# Nanobody mutations against a DUF5776 domain

The target is a DUF5776 domain-containing protein from Rummeliibacillus sp. TYF005.

Target sequence: MNRRNAEKRLFDTPVKKSTSKDSPQVGTNTYYTTNPGKVKLLASCNLYTSVEFNDKTKSGLSYPKGTVFTVNGIKKSKNGVPRLIVSNGKFVLTANKEYVKKV

Starting nanobody, numbered sequentially: QVQLVESGGGLVQPGGSLRLSCVASGFTFSNSYMNWFRQAPGKEREFVAGVDFPTGKTYYADSVKGRFTVSRDDAKNTVYLQMNSLKPEDTGVYYCKREDLDGRPDLWGQGTQVTVSS

Predicted complex (target, then binder):
Amino acid sequence: MNRRNAEKRLFDTPVKKSTSKDSPQVGTNTYYTTNPGKVKLLASCNLYTSVEFNDKTKSGLSYPKGTVFTVNGIKKSKNGVPRLIVSNGKFVLTANKEYVKKV
Amino acid sequence: QVQLVESGGGLVQPGGSLRLSCVASGFTFSNSYMNWFRQAPGKEREFVAGVDFPTGKTYYADSVKGRFTVSRDDAKNTVYLQMNSLKPEDTGVYYCKREDLDGRPDLWGQGTQVTVSS
Repeated sequence: MNRRNAEKRLFDTPVKKSTSKDSPQVGTNTYYTTNPGKVKLLASCNLYTSVEFNDKTKSGLSYPKGTVFTVNGIKKSKNGVPRLIVSNGKFVLTANKEYVKKV
Repeated sequence: QVQLVESGGGLVQPGGSLRLSCVASGFTFSNSYMNWFRQAPGKEREFVAGVDFPTGKTYYADSVKGRFTVSRDDAKNTVYLQMNSLKPEDTGVYYCKREDLDGRPDLWGQGTQVTVSS
């Protein structure tokens, strides 16, 4: 867990509801919104223990580009961001089409 | 080949200025907090300043407020730290860190040395 006070302030920013010029937009083309079946990583990705991505929910596992996951389901974070359920329901992976690709 | 590279460090007199650069290769800064940290010898890394790319909001440690400014040049894939009114206590290795918002791991640069000394 990150212990730095200034990072706590950054974490408190309500960024997940905002759109930015460089953020993935909440929309059908930014994220998979239905279960893609299998995905291949286009970049290294963490696995999480929750649909809420933060330091407390990092599993400590990350996998390199090219890794393939079978997707067990799809759920949304509290801010409506889709997430892929993987590893027989144990972990959560990003649904961002820049980071994962249906295969 | 995904990396962050800091530059612009050096030796400067107290009261002087430096501008650090953090250039990304192999990715863009979208969906990230881009943060500057520093580490003095024998101490843990500490947060200095950062920017939330989705919102554009910037943040500063109390010790640097009013003296340091974070900025960005998206066309150059670069984040800057303008450091003014430098003090000996600002001495250390300055690191750029990407904290991804959508599931990529944290990424650290190699660091650039800043020394504030007579």

Every structure and binding outcome here is computed rather than measured.

## Around target Y99 and N46

Round 1. In the binder's CDR3, R104 hydrogen-bonds to and packs against target Y99. Would skipping R104F mean missing a better binder?

Result: No, predicted binding falls sharply, so the starting design remains the parent. No reliable pose emerges. Phenylalanine cannot supply arginine's side-chain hydrogen bond, which may explain the loss.

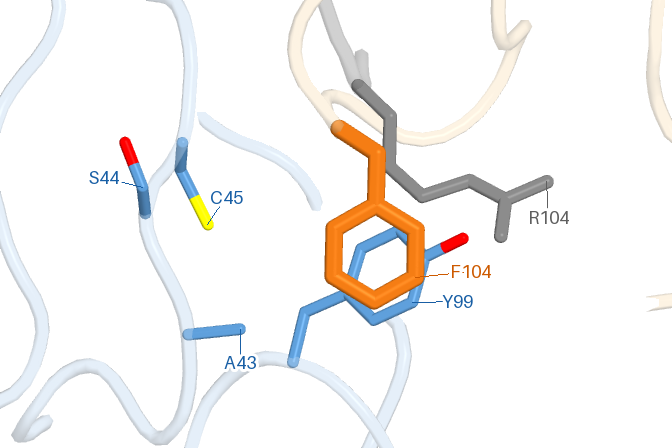
R104F beside target A43, S44, C45 and Y99, with the old side chain gray, the new one orange and target residues blue. Dashes in these pictures mark polar contacts in a single prediction; a bond that most other predictions lack is treated as absent in the text.

Round 2. Binder D100, in CDR3, also touches target Y99 and hydrogen-bonds to it. What is the expected effect of D100I?

Result: Binding is expected to diminish greatly, and the complex cannot be placed with confidence. Isoleucine's branched hydrocarbon probably suits this polar contact poorly.

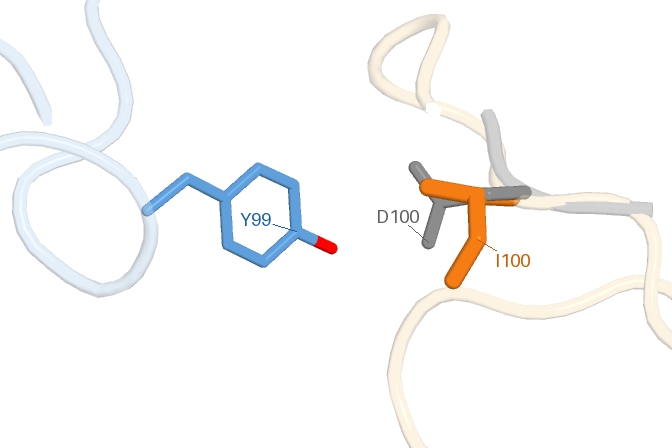
D100I laid onto the parent's pose, beside target Y99.

Round 3. Binder N31, in CDR1, grazes target S23, N96 and Y99. Does N31G improve, impair or maintain binding?

Result: It likely impairs binding severely, leaving no dependable pose. Such light contacts hardly explain this, though glycine may loosen the loop.

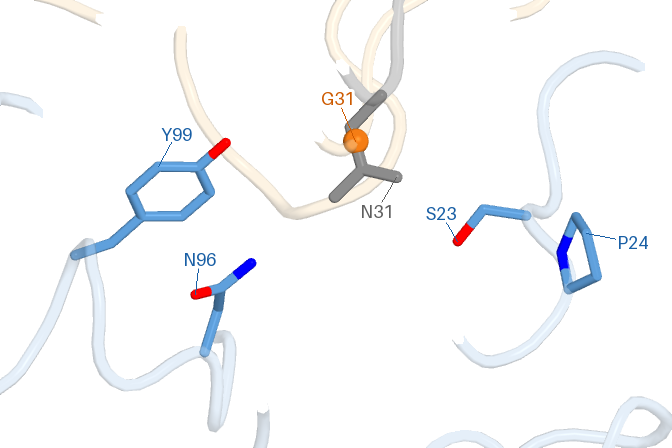
N31G near target S23, P24, N96 and Y99.

Round 4. Binder G103, in CDR3, makes a backbone-to-backbone hydrogen bond with target N46. How does G103M rate?

Result: Very harmful, by prediction, with no trustworthy pose. So close a backbone approach may leave no room for methionine.

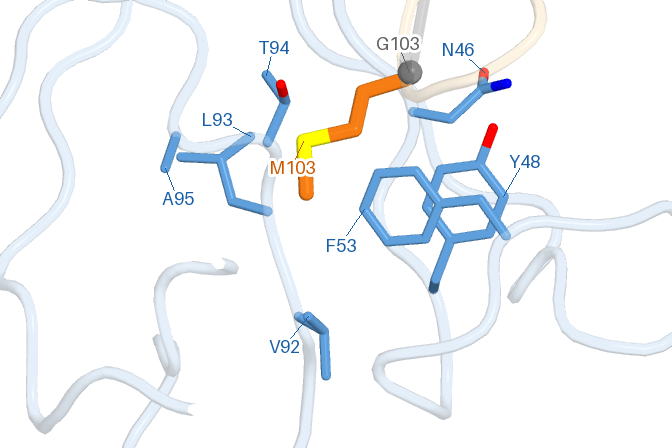
G103M laid onto the parent's pose, near target N46, Y48, F53 and T94.

Round 5. Binder N31 still brushes target S23, N96 and Y99. Is N31S worth keeping?

Result: No, modelled binding declines, though less than with glycine. The pose shifts and serine only grazes target Y99, perhaps because it lacks asparagine's reach.

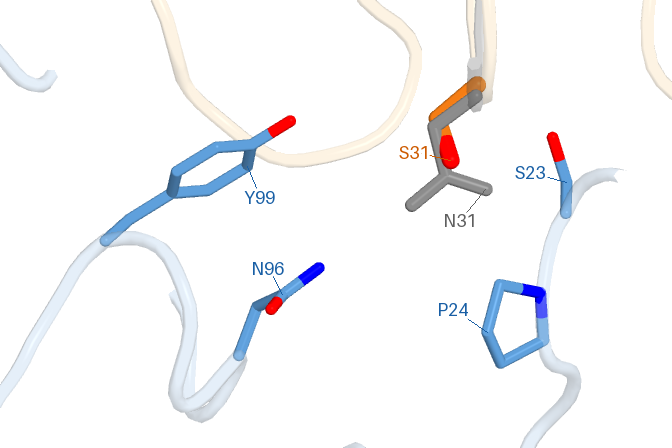
N31S near target S23, P24, N96 and Y99.

Round 6. What should R104L do to binding, given binder R104's hydrogen bond and packing with target Y99?

Result: It is expected to weaken binding greatly, and the pose is uncertain. With both aromatic and aliphatic replacements faring badly, arginine's polar tip probably matters.

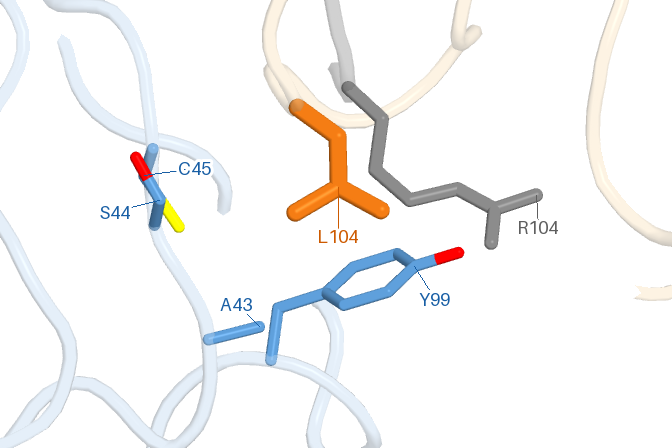
R104L beside target A43, S44, C45 and Y99.

## CDR2 and the length of CDR3

Round 7. Binder F53, in CDR2, has no consistent target contact. Will F53L help, hurt or change nothing?

Result: It likely hurts. Leucine finds no lasting contact either, but the pose moves. Binder R104 gains a backbone hydrogen bond to target N46, while binder E99 comes close to the similarly charged target D55. That repulsion could contribute to the decline.

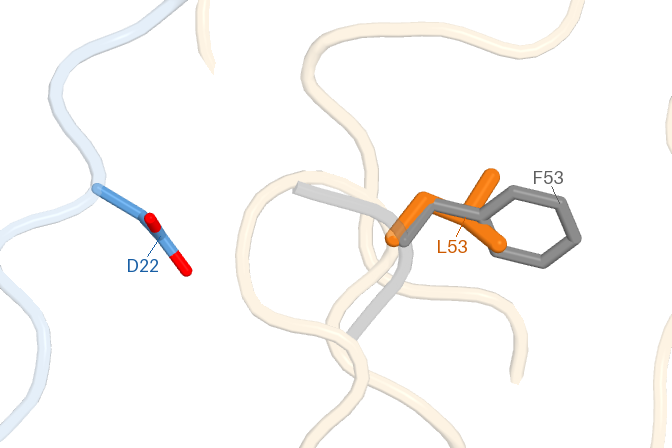
F53L near target D22.

Round 8. Binder P105, in CDR3, rests against target S44. What is the verdict on P105T?

Result: Strongly beneficial, by prediction, and it becomes the parent. Threonine forms a backbone-to-backbone hydrogen bond and another hydrogen bond with target S44, and packs against target S44 and C45. It offers a backbone NH and a hydroxyl, both absent from proline, which probably explains the gain. As the pose adjusts, binder N31 gains hydrogen bonds to target N29 and Y99, and binder R104 a backbone hydrogen bond to target N46.

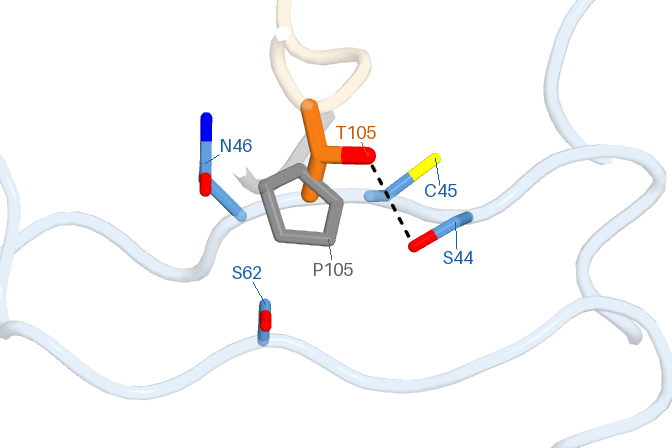
P105T beside target S44, C45, N46 and S62.

Round 9. Binder L101, in CDR3, makes no sustained contact with the target. Would passing over L101Y forfeit a better binder?

Result: Yes, predicted binding improves, and the mutation joins P105T in the parent. The pose shifts, but tyrosine only skims target K21 and F53, so the contacts leave the gain largely unexplained.

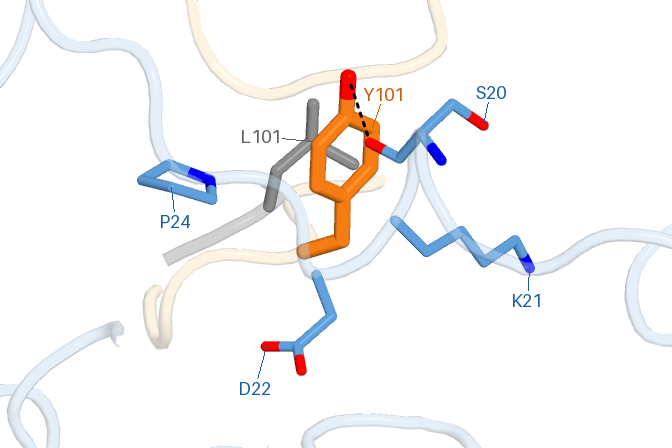
L101Y near target S20, K21, D22 and P24.

Round 10. Binder E99, in CDR3, lightly touches target F11. What effect is expected from E99W?

Result: It is expected to enhance binding and is carried forward. In a shifted pose, tryptophan packs against target D55 and hydrogen-bonds to it. Replacing a negative charge with a large ring bearing an NH donor plausibly suits this acidic neighbor.

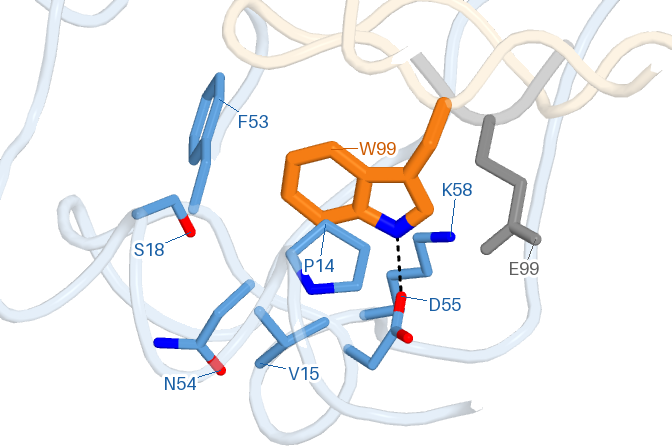
E99W among target P14, F53, N54, D55 and K58.

Round 11. Binder D100 retains its hydrogen bond and packing with target Y99. Does D100E raise, lower or preserve binding?

Result: It likely lowers it, so aspartate stays. Glutamate keeps both interactions, but the pose moves. Its extra methylene may disturb the fit, suggesting that length matters alongside polarity.

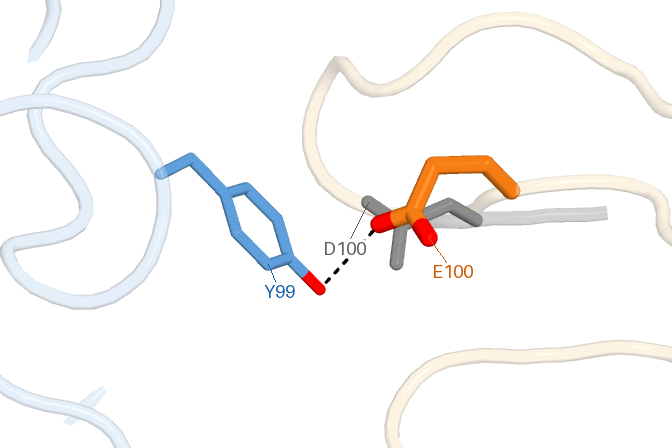
D100E beside target Y99.

Round 12. Binder D102, in CDR3, forms a salt bridge with target R83 and hydrogen bonds with target Y31 and N96. It also packs against target Y31 and Y99 and makes a backbone hydrogen bond to target T94. How does D102Y rate?

Result: Very harmful, by prediction. Tyrosine keeps only the bond to target T94 and the packing on target Y99. The pose shifts and binder Y59 picks up target L10, apparently poor compensation for the lost polar network.

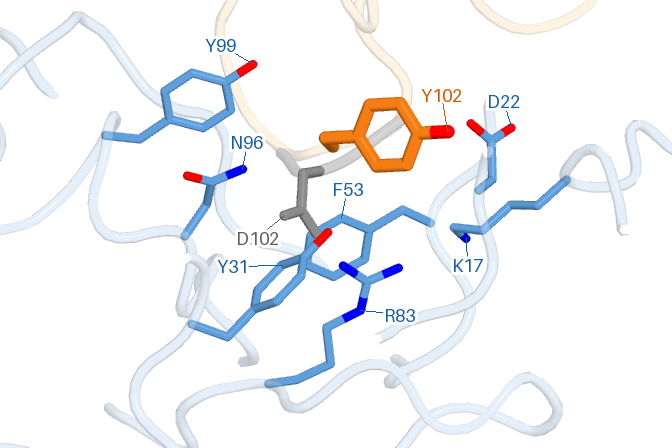
D102Y among target Y31, F53, R83, N96 and Y99.

## CDR1, CDR2 and the base of CDR3

Round 13. Binder N31 now hydrogen-bonds to target N29 and Y99. Does N31R deserve a place?

Result: No, modelled binding declines. The pose changes, both bonds disappear, and arginine merely brushes target D22, S23, P24, Y31 and Y99. With smaller and larger replacements both losing ground, asparagine's size and amide seem well matched here.

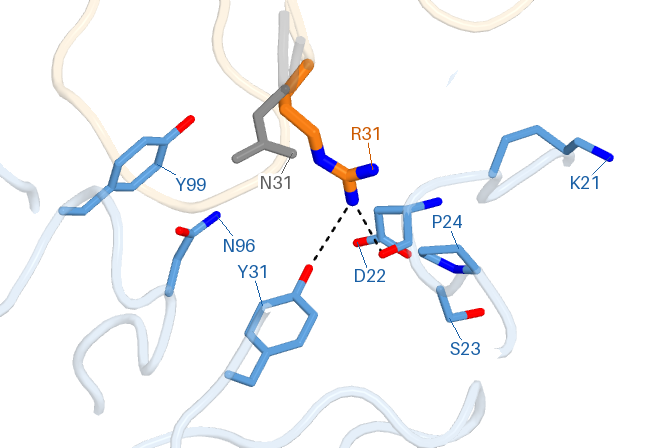
N31R near target D22, S23, P24, Y31 and Y99.

Round 14. Binder Y59, in CDR2, lies against target T13. What should Y59F do to binding?

Result: Little change is expected, and the parent keeps tyrosine. The pose shifts and phenylalanine holds no regular contact, suggesting that this packing contributes little.

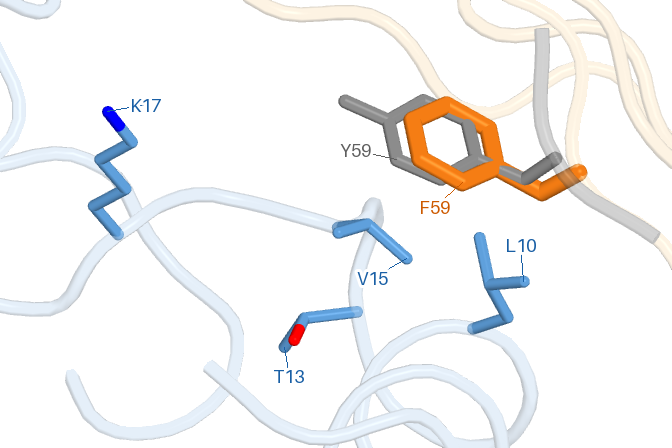
Y59F near target L10, T13, V15 and K17.

Round 15. Binder P54, in CDR2, packs against target V26. Does P54I strengthen, weaken or maintain binding?

Result: It likely maintains it, and the parent is unchanged. Isoleucine makes no persistent contact, so the touch on target V26 appears dispensable.

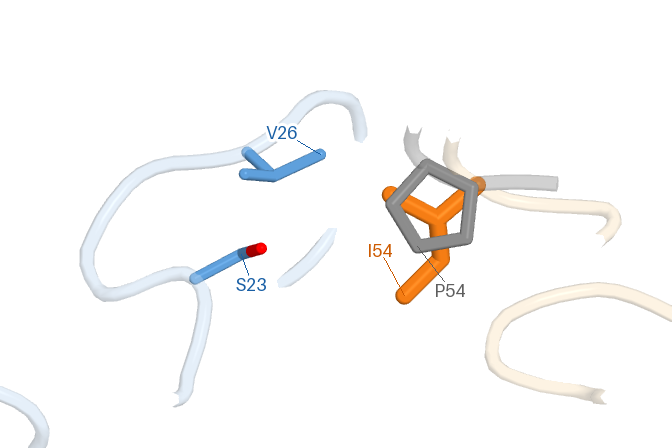
P54I near target S23 and V26.

Round 16. Binder D106, in CDR3, forms a salt bridge with target K58. What is the verdict on D106A?

Result: Strongly harmful, by prediction. Alanine loses steady contact, the pose moves, and binder W99 loses its hydrogen bond to target D55. The salt bridge probably helps position the loop for that second interaction.

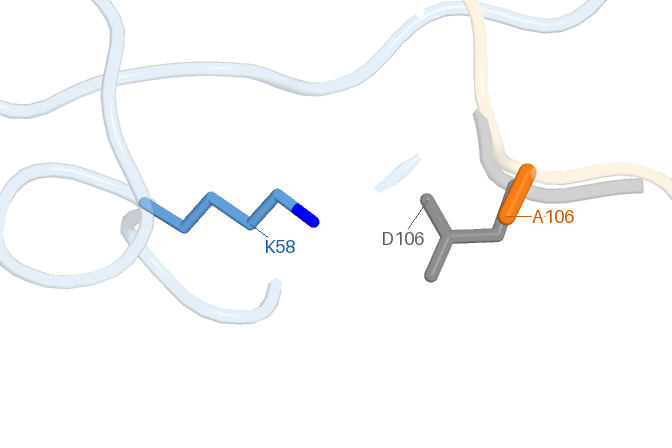
D106A beside target K58.

## What this target wants

The best design is E99W/L101Y/P105T, with a confidently modelled interface and much better predicted binding than the start.

Final sequence: QVQLVESGGGLVQPGGSLRLSCVASGFTFSNSYMNWFRQAPGKEREFVAGVDFPTGKTYYADSVKGRFTVSRDDAKNTVYLQMNSLKPEDTGVYYCKRWDYDGRTDLWGQGTQVTVSS

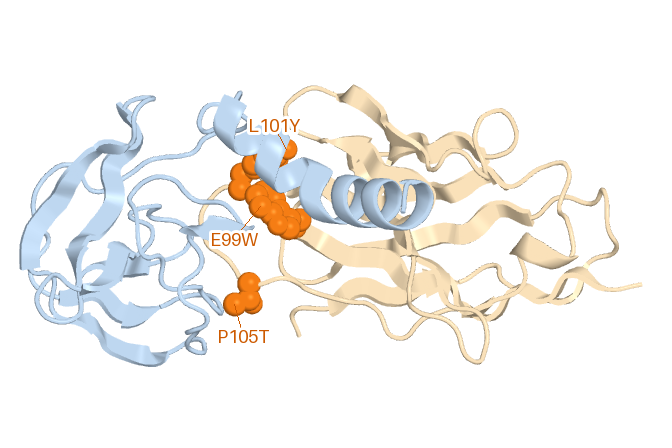
The final complex, with the target pale blue, the binder pale orange and side chains that differ from the start as orange spheres.

The predictions favor a largely polar interface carried by CDR3. They favor aspartate at binder 102 for target R83, Y31 and N96, and at binder 106 for target K58. Target Y99 is best served by hydrogen-bonding partners of the right length: binder N31, D100 and R104.

Along target S44 to N46, the models prefer close backbone contact, with glycine at binder 103 and threonine rather than proline at binder 105. Tryptophan at binder 99 suits target D55, and tyrosine at binder 101 helps for less clear reasons.

Binder 54 and 59 tolerate the replacements tried, whereas binder F53 is better kept despite lacking steady contact. The predictions discourage swapping the key polar side chains for hydrophobic ones, lengthening binder D100, resizing binder N31 or adding bulk at binder G103.